# A minibinder against a bacterial anti-sigma factor antagonist

The target was a bacterial anti-sigma factor antagonist, from a family that helps regulate transcription.

Target sequence: MLEGGRLGRSAVISPVGEVDMHESPALRETLLAAVADRPAAVVADLAGVTFMDSSGVATLVEAMKAAKAAGVRFSLCSMSGKVRDVFELARLDKFFTLAATRREALGG

Its site combined a helical face (S54, S55, V57, A58, V61, E62, K65 and K68) with a largely hydrophobic patch formed by helical V86, L89 and A90 and loop residues L92 and F95, beside R91.

Starting binder sequence: SDEEFFELLEKGAKEYYGESFEDFEKYMELAVGILINVYDEEKTKEGLRRFRRNYESVGSKKVEKLFDRLEKAIEKKFKEQ

Predicted complex (target, then binder):
Amino acid sequence: MLEGGRLGRSAVISPVGEVDMHESPALRETLLAAVADRPAAVVADLAGVTFMDSSGVATLVEAMKAAKAAGVRFSLCSMSGKVRDVFELARLDKFFTLAATRREALGG
Amino acid sequence: SDEEFFELLEKGAKEYYGESFEDFEKYMELAVGILINVYDEEKTKEGLRRFRRNYESVGSKKVEKLFDRLEKAIEKKFKEQ
Repeated sequence: MLEGGRLGRSAVISPVGEVDMHESPALRETLLAAVADRPAAVVADLAGVTFMDSSGVATLVEAMKAAKAAGVRFSLCSMSGKVRDVFELARLDKFFTLAATRREALGG
Repeated sequence: SDEEFFELLEKGAKEYYGESFEDFEKYMELAVGILINVYDEEKTKEGLRRFRRNYESVGSKKVEKLFDRLEKAIEKKFKEQ
């Protein structure tokens, strides 16, 4: 289940469950719409994400690229060990702004 | 930029190649999977050719077979769209 929200000048998107090729299109649409609104920041809160494959990672890459083009801060937070392992395997942990918690992502 | 993204992926491939073929193989499968989902077929194939060029001088049949398999995976994926 995908959830989106805004806290002041930021948007928080909280996908839940597995982010694979079945769920990635909905997440992509949600993230890109949030970026298009040009908030101060978009945060993808991954606390509820139990699994992510290359389609899910690609979705976050696309969101990051769109945010950069629009001048919007984009960060990820609350990754599980399994999801974090995928990002570290891909060597994309340095491509994204990563925070341990939603509060940290919003404070930054 | 696309160039910065490709450069990060190329750096990752180089690091894993130094570790083991199994790690390199896993990385390349993940990297190509990401490219398939970010770009069209032409750009994805261009990216794969970029990876392949970095390892041409190695002369390894395992590496050649891996890149051949990845190229076929790209073609198959875009045919199914």

The 81-residue binder met this site mainly with its first two helices. Each variant was built on and compared with the parent sequence, meaning the best design so far. All structures and effects on binding came from computational prediction, not measurement.

## Contacts along helices 1 and 2

F5M/L9F/Y16I/N37L reduced predicted binding. In the parent, binder F5 lay against target V61, L92 and F95, while L9 grazed A90 and L92. Binder Y16 rested on target L89 and R91 and hydrogen-bonded to the L89 backbone, and N37 sat against target S55 and A58. The variant could not be placed reliably, and no single mutation could be blamed.

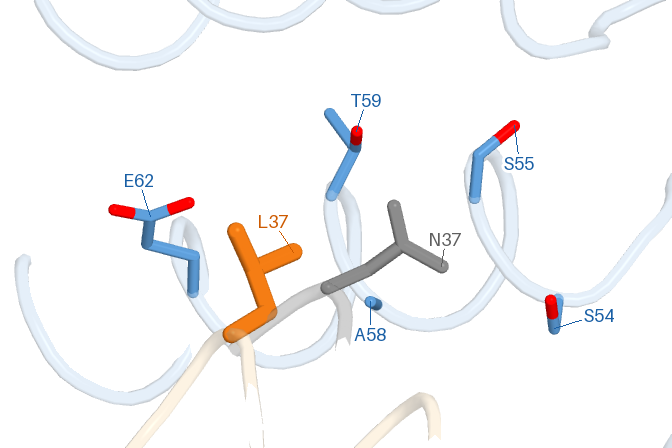
Binder N37L near target S54, S55, A58 and E62, with the old side chain gray, the new one orange and target residues blue. Only one of the repeated predictions is pictured each time, with dashes for its possible hydrogen bonds; the description keeps to bonds found in a majority of the models.

With L8F, predicted binding was unchanged. The leucine had contacted target F95, and the larger phenylalanine reached R91 and L92 as well. Binder F5, however, lost its contact with target L92, so the ring may have redistributed the packing without adding to it.

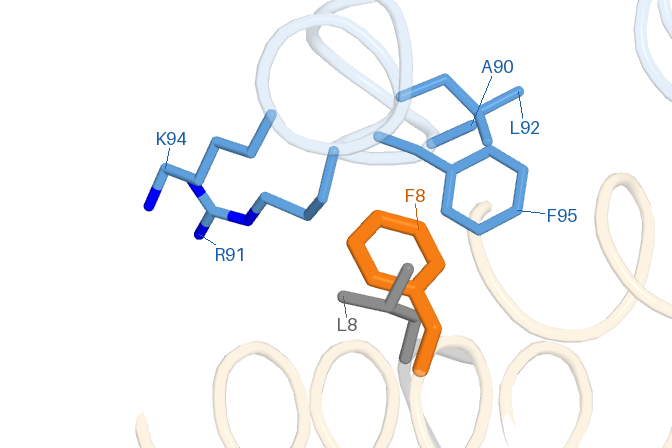
Binder L8F beside target R91, L92 and F95.

Predicted binding was reduced by F5L/Y16R/N37R/V38R, and no dependable pose emerged. Binder V38 had nestled against target A58, V61 and E62. The variant shrank the side chain at binder position 5 and brought long, charged arginines to three interface positions, one next to the target's own R91. Crowding or charge repulsion could have contributed.

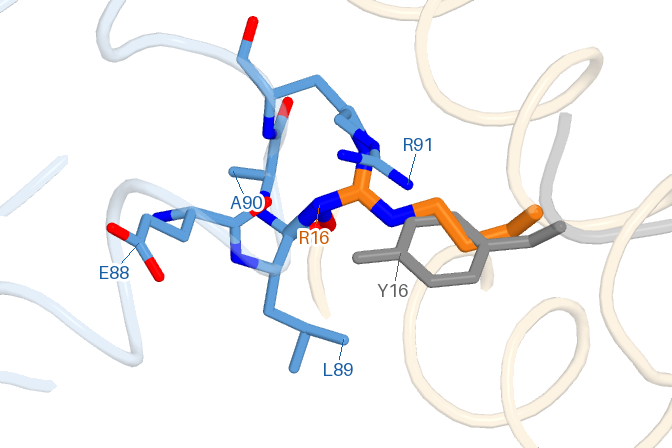
Binder Y16R with target E88, L89, A90 and R91.

E4K/F5L/L30I/K77L also reduced predicted binding. Binder E4 and K77 had been marginal, just reaching target K68 and M21 respectively, whereas L30 lay against target S54, L89 and A90. Isoleucine branches closer to the backbone than leucine and might have fitted less well, but the variant's pose was too uncertain to tell, and the F5 ring had gone too.

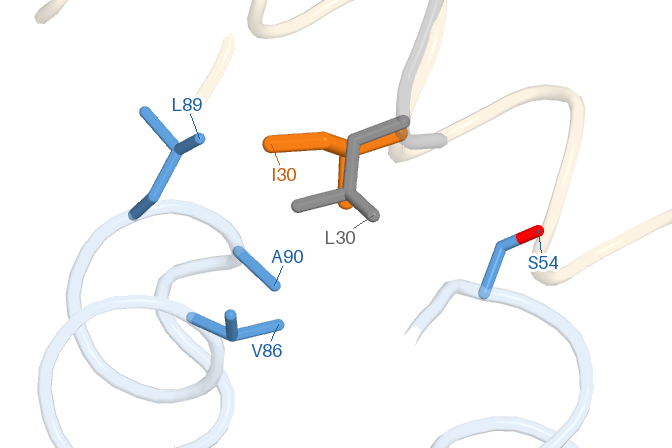
Binder L30I, overlaid on the parent pose, near target S54, V86, L89 and A90.

For D2Y/F5L/L9V/G33Y, predicted binding was reduced, with no well-defined complex. Binder D2 had formed a salt bridge with target K65, which tyrosine cannot reproduce, and positions 5 and 9 both lost hydrophobic bulk. Binder G33 had skimmed target S54, where there may have been little room for a ring. These effects could not be separated.

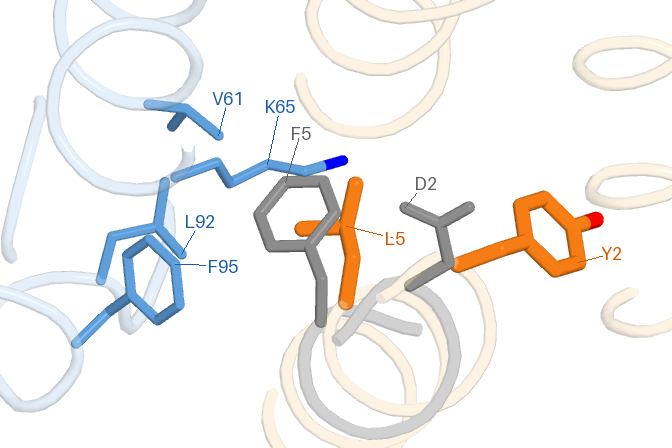
Binder F5L and D2Y, overlaid on the parent pose, with target V61, K65, L92 and F95.

Y16E alone reduced predicted binding and left the binder's placement uncertain. The tyrosine had covered target L89 and R91 and hydrogen-bonded to the L89 backbone. Glutamate might in principle pair with R91, but it also puts a negative charge near the target's hydrophobic L89 and acidic E88. That charge, or the loss of the ring's contacts in this parent, probably cost more than it offered.

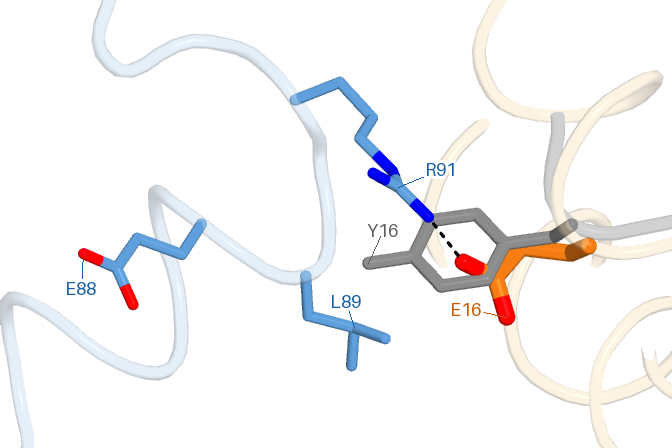
Binder Y16E beside target E88, L89 and R91.

The combination E4K/E15H/I34V/Y39L reduced predicted binding. Binder E15 had formed a salt bridge with target R91, I34 had sat against target S54, V57 and A58, and Y39 had brushed target K65. The variant removed two acids near basic target residues and shortened a central hydrophobic side chain. With no trustworthy pose, the cause remained open.

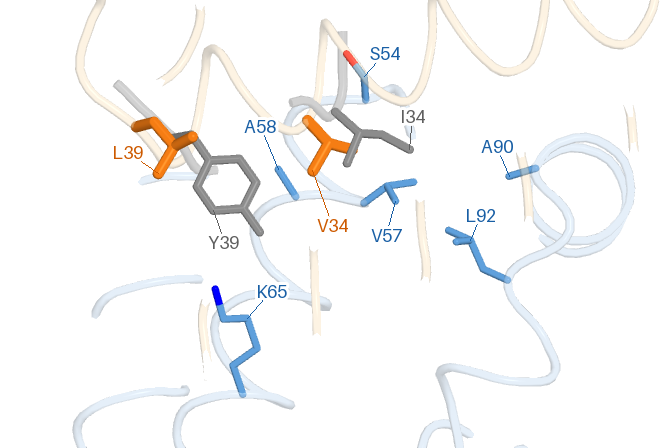
Binder I34V and Y39L near target S54, V57, A58 and K65.

Predicted binding was reduced with N37V as well, and the modelled complex became unreliable. The asparagine had lain against target S55 and A58, close to S54. Valine has no hydrogen-bonding group in its side chain and is a poorer fit to many helical positions. As the only mutation, it suggested that this serine-lined spot suited a polar amide better than a branched hydrocarbon.

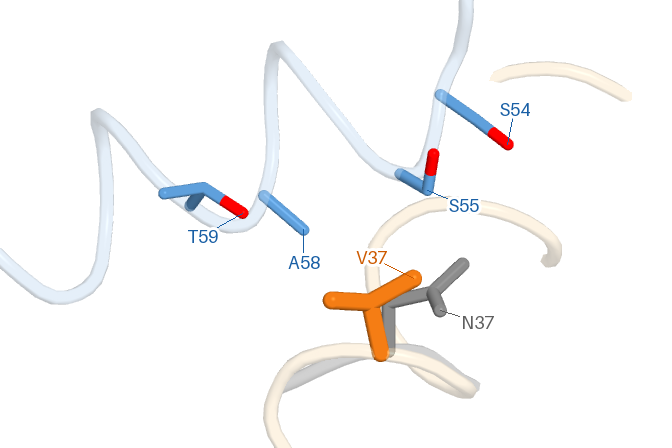
Binder N37V, overlaid on the parent pose, with target S54, S55 and A58.

## The rim near target F95, R91 and K68

L8V left predicted binding unchanged. Where leucine had rested on target F95, valine made only glancing contact with R91, L92 and F95, and binder L30 lost its contact with target S54. Since both a larger and a smaller side chain were tolerated, position 8 appeared to contribute little through its size.

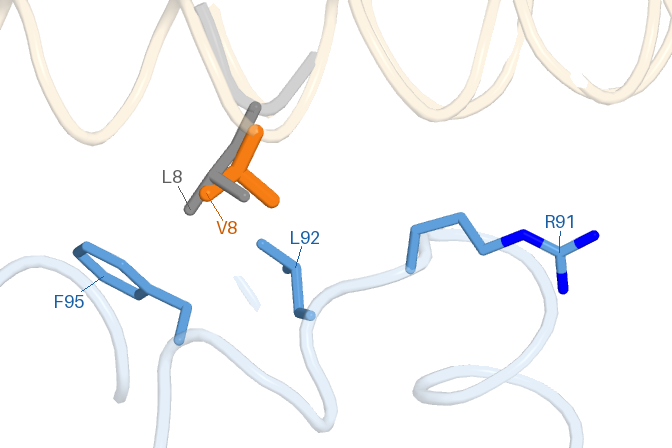
Binder L8V near target R91, L92 and F95.

E15H made no appreciable difference to predicted binding. The salt bridge to target R91 gave way to simple packing of the histidine against that arginine. Elsewhere, binder Y16 gained a hydrogen bond to the backbone of target E88, and binder F5 lost contact with target L92. The salt bridge seemed dispensable, or else was compensated.

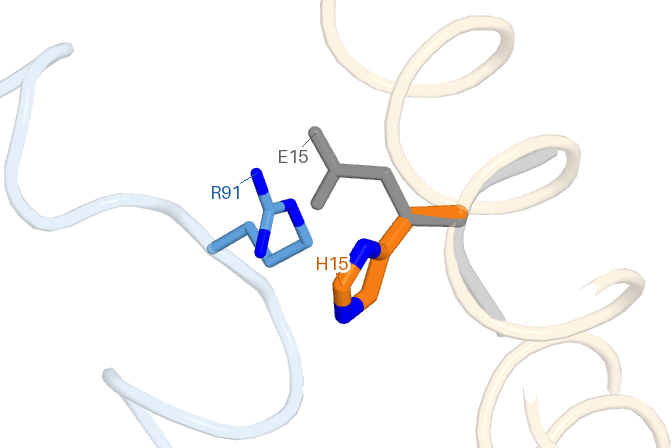
Binder E15H beside target R91.

Predicted binding was likewise unchanged by E4D. Both acids only just reached target K68, so shortening the side chain while keeping its charge altered little. Binder F5 again lost its contact with target L92, with no evident penalty.

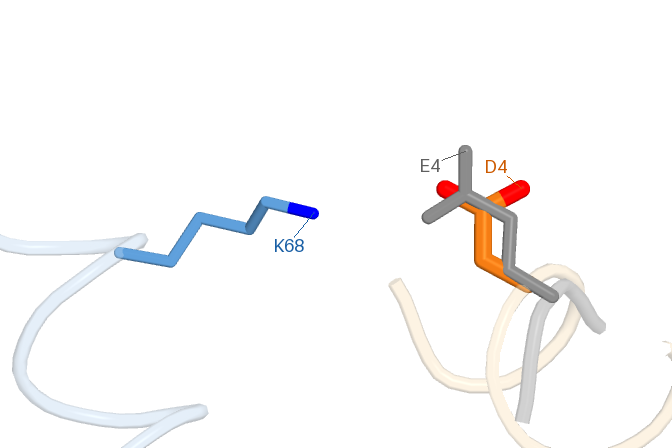
Binder E4D beside target K68.

## Helix 2 and its neighbors

V38L improved predicted binding. Leucine met the same target residues as valine had, namely A58, V61 and E62, so no new partner explained the gain. Its longer side chain may have filled the space over the small A58 more snugly, and leucine generally favors a helix more than valine does. This variant became the parent sequence.

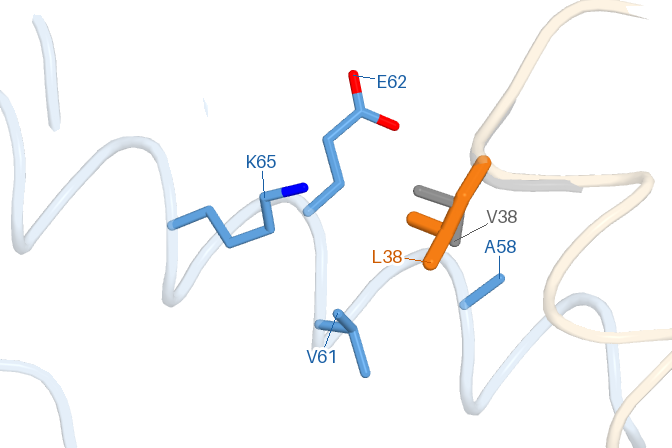
Binder V38L against target A58, V61, E62 and K65.

With L8Q/Y16F/I34M, predicted binding was greatly reduced and no credible pose remained. Glutamine brought a polar group to the contact with target F95, and phenylalanine lacked the hydroxyl with which binder Y16 could bond to the target backbone. Flexible methionine replaced the compact I34 against target S54, V57 and A58. Any of these, or their combination, could have been responsible.

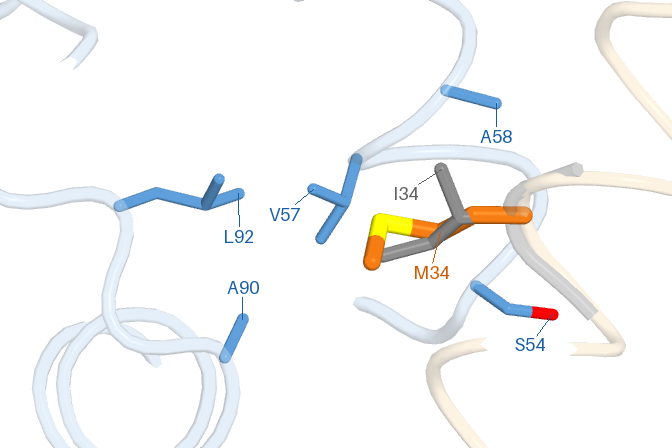
Binder I34M near target S54, V57, A58, A90 and L92.

Y27N greatly improved predicted binding. The tyrosine had leaned on target L89 and A90, whereas the smaller asparagine hydrogen-bonded to the L89 backbone. Binder Y16 switched its backbone hydrogen bond from target L89 to E88, binder K26 came against target L89, and binder L30 reached target V86.

Carbonyls at the end of a helix often lack partners, and an amide is well suited to them. Removing the ring may also have let helix 2 settle closer to the target. Y27N was carried forward alongside V38L.

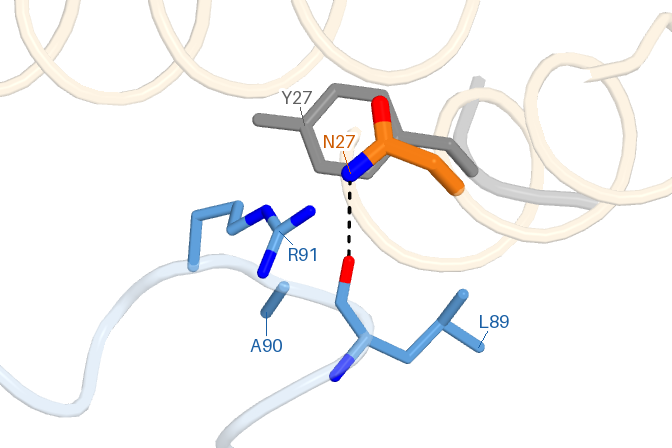
Binder Y27N at target L89, A90 and R91.

Predicted binding was improved by D23A/A31V/E46R. Binder D23 had only grazed target L89, and none of the three new side chains made a persistent target contact. Salt bridges nevertheless appeared between binder E4 and target K68, and between binder E19 and target R91. The effect was presumably indirect, perhaps through the binder's fold or charge, and could not be assigned to one mutation. All three entered the parent sequence.

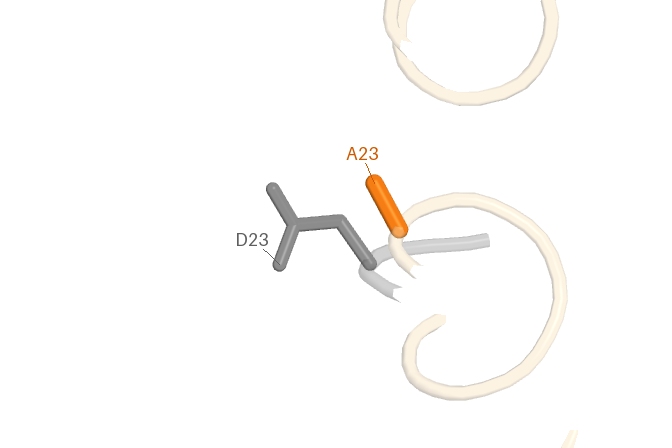
Binder D23A, with no target residue close enough to be drawn.

## Around the target's R91 loop and helical face

L8A/Y16A/E25R/F51I improved predicted binding. Binder A8 kept the contact with target F95, but A16 only brushed R91, giving up the tyrosine's packing on target L89 and R91 and its hydrogen bonds to R91 and the E88 backbone. Binder positions 25 and 51 had no lasting target contact before or after. The salt bridge from binder E15 to target R91 disappeared, as did the contacts of binder F5 with target K65 and binder K26 with target L89.

Against these losses, binder N27 gained a hydrogen bond to the backbone of target A90. Smaller side chains may have allowed a closer fit there, though the contacts did not fully explain the result. Y16 was dispensable in this setting, so the earlier Y16E result may have reflected the added charge or the absence of N27. All four mutations were retained.

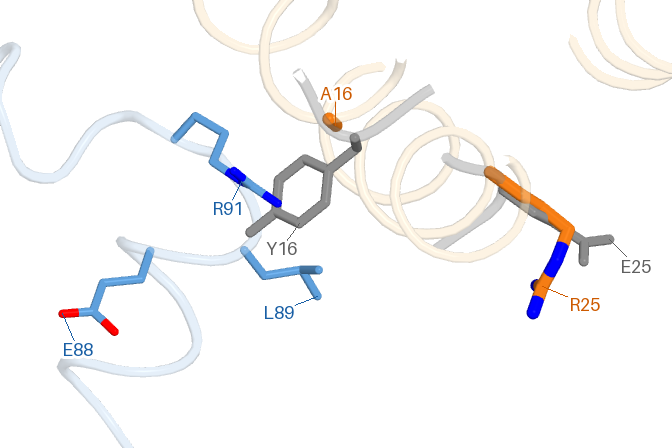
Binder Y16A and E25R, shown with target E88, L89 and R91.

F5N/E15K/V31Y/Y39F greatly reduced predicted binding, leaving no convincing placement. Asparagine replaced the binder ring that had covered target V61, L92 and F95, and lysine put a positive charge near target R91. Tyrosine added bulk where binder V31 had just reached target A90, and Y39F removed the hydroxyl that by then hydrogen-bonded to target K65. Losing F5 was a plausible cause, but it was not isolated.

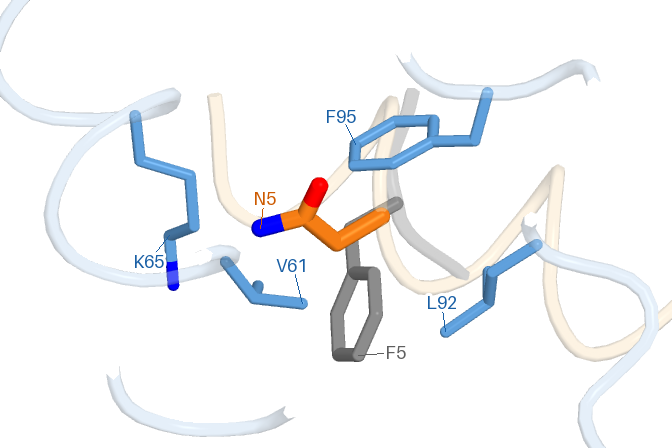
Binder F5N, overlaid on the parent pose, with target V61, K65, L92 and F95.

Predicted binding was sharply reduced by N27P/N37D/L38I. Proline touched target L89 but could not make the asparagine's hydrogen bonds to the L89 and A90 backbone, and it may have distorted helix 2. Binder D37 kept N37's hydrogen bond to target S54 and its contact with S55, adding a bond to the S55 backbone. Binder I38 still met target A58, V61 and E62. Position 27 showed the clearest loss, although the new charge at 37 and altered branching at 38 might also have mattered.

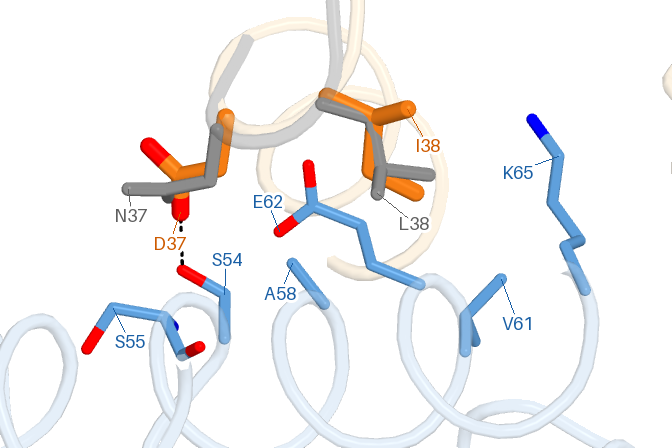
Binder L38I and N37D along target S54, S55, A58, V61 and E62.

## What the target wants from a binder

The best design carried L8A/Y16A/D23A/E25R/Y27N/A31V/V38L/E46R/F51I. Its predicted binding was greatly improved over the start, and its interface was modelled with confidence.

Final binder sequence: SDEEFFEALEKGAKEAYGESFEAFRKNMELVVGILINLYDEEKTKRGLRRIRRNYESVGSKKVEKLFDRLEKAIEKKFKEQ

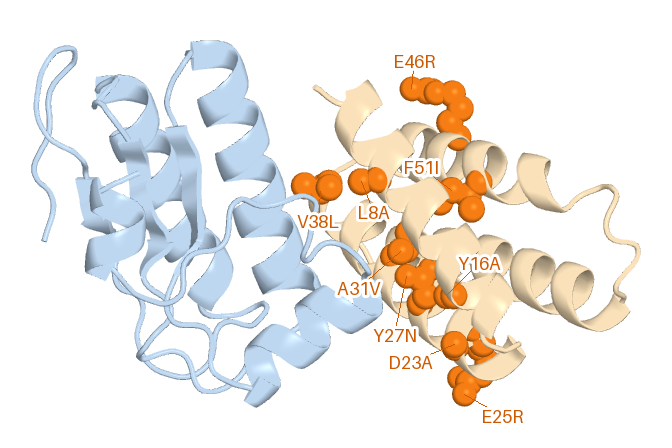
The final complex, with the target pale blue, the binder pale orange and side chains that differ from the start as orange spheres.

The predictions favored a hydrophobic strip with short polar side chains at its edge. The clearest preferences were for asparagine over tyrosine at binder position 27, bonding to the backbone of target L89 and A90, and leucine over valine at 38, against target A58, V61 and E62. Binder N37, bonded to target S54, was preferred to valine.

The rest of the strip comprised binder F5 against target V61, L92 and F95, L9 against L92, L30 against S54, V86, L89 and A90, and I34 against S54, V57 and A58. Every variant altering these had reduced predicted binding, but always with other mutations present, so keeping them was a cautious choice and not a demonstrated requirement.

At the rim, acidic binder residues D2, E4 and E19 paired with target K65, K68 and R91 respectively, and binder Y39 hydrogen-bonded to K65. Binder position 8 accepted nonpolar side chains of various sizes, 15 did not need its salt bridge, and 16 could be alanine in the final setting. The predictions argued against a bulky ring at binder position 27, valine at 37 and, at least in the starting design, glutamate at 16. More tentatively, they disfavored proline at 27 and polar or charged residues within the hydrophobic strip.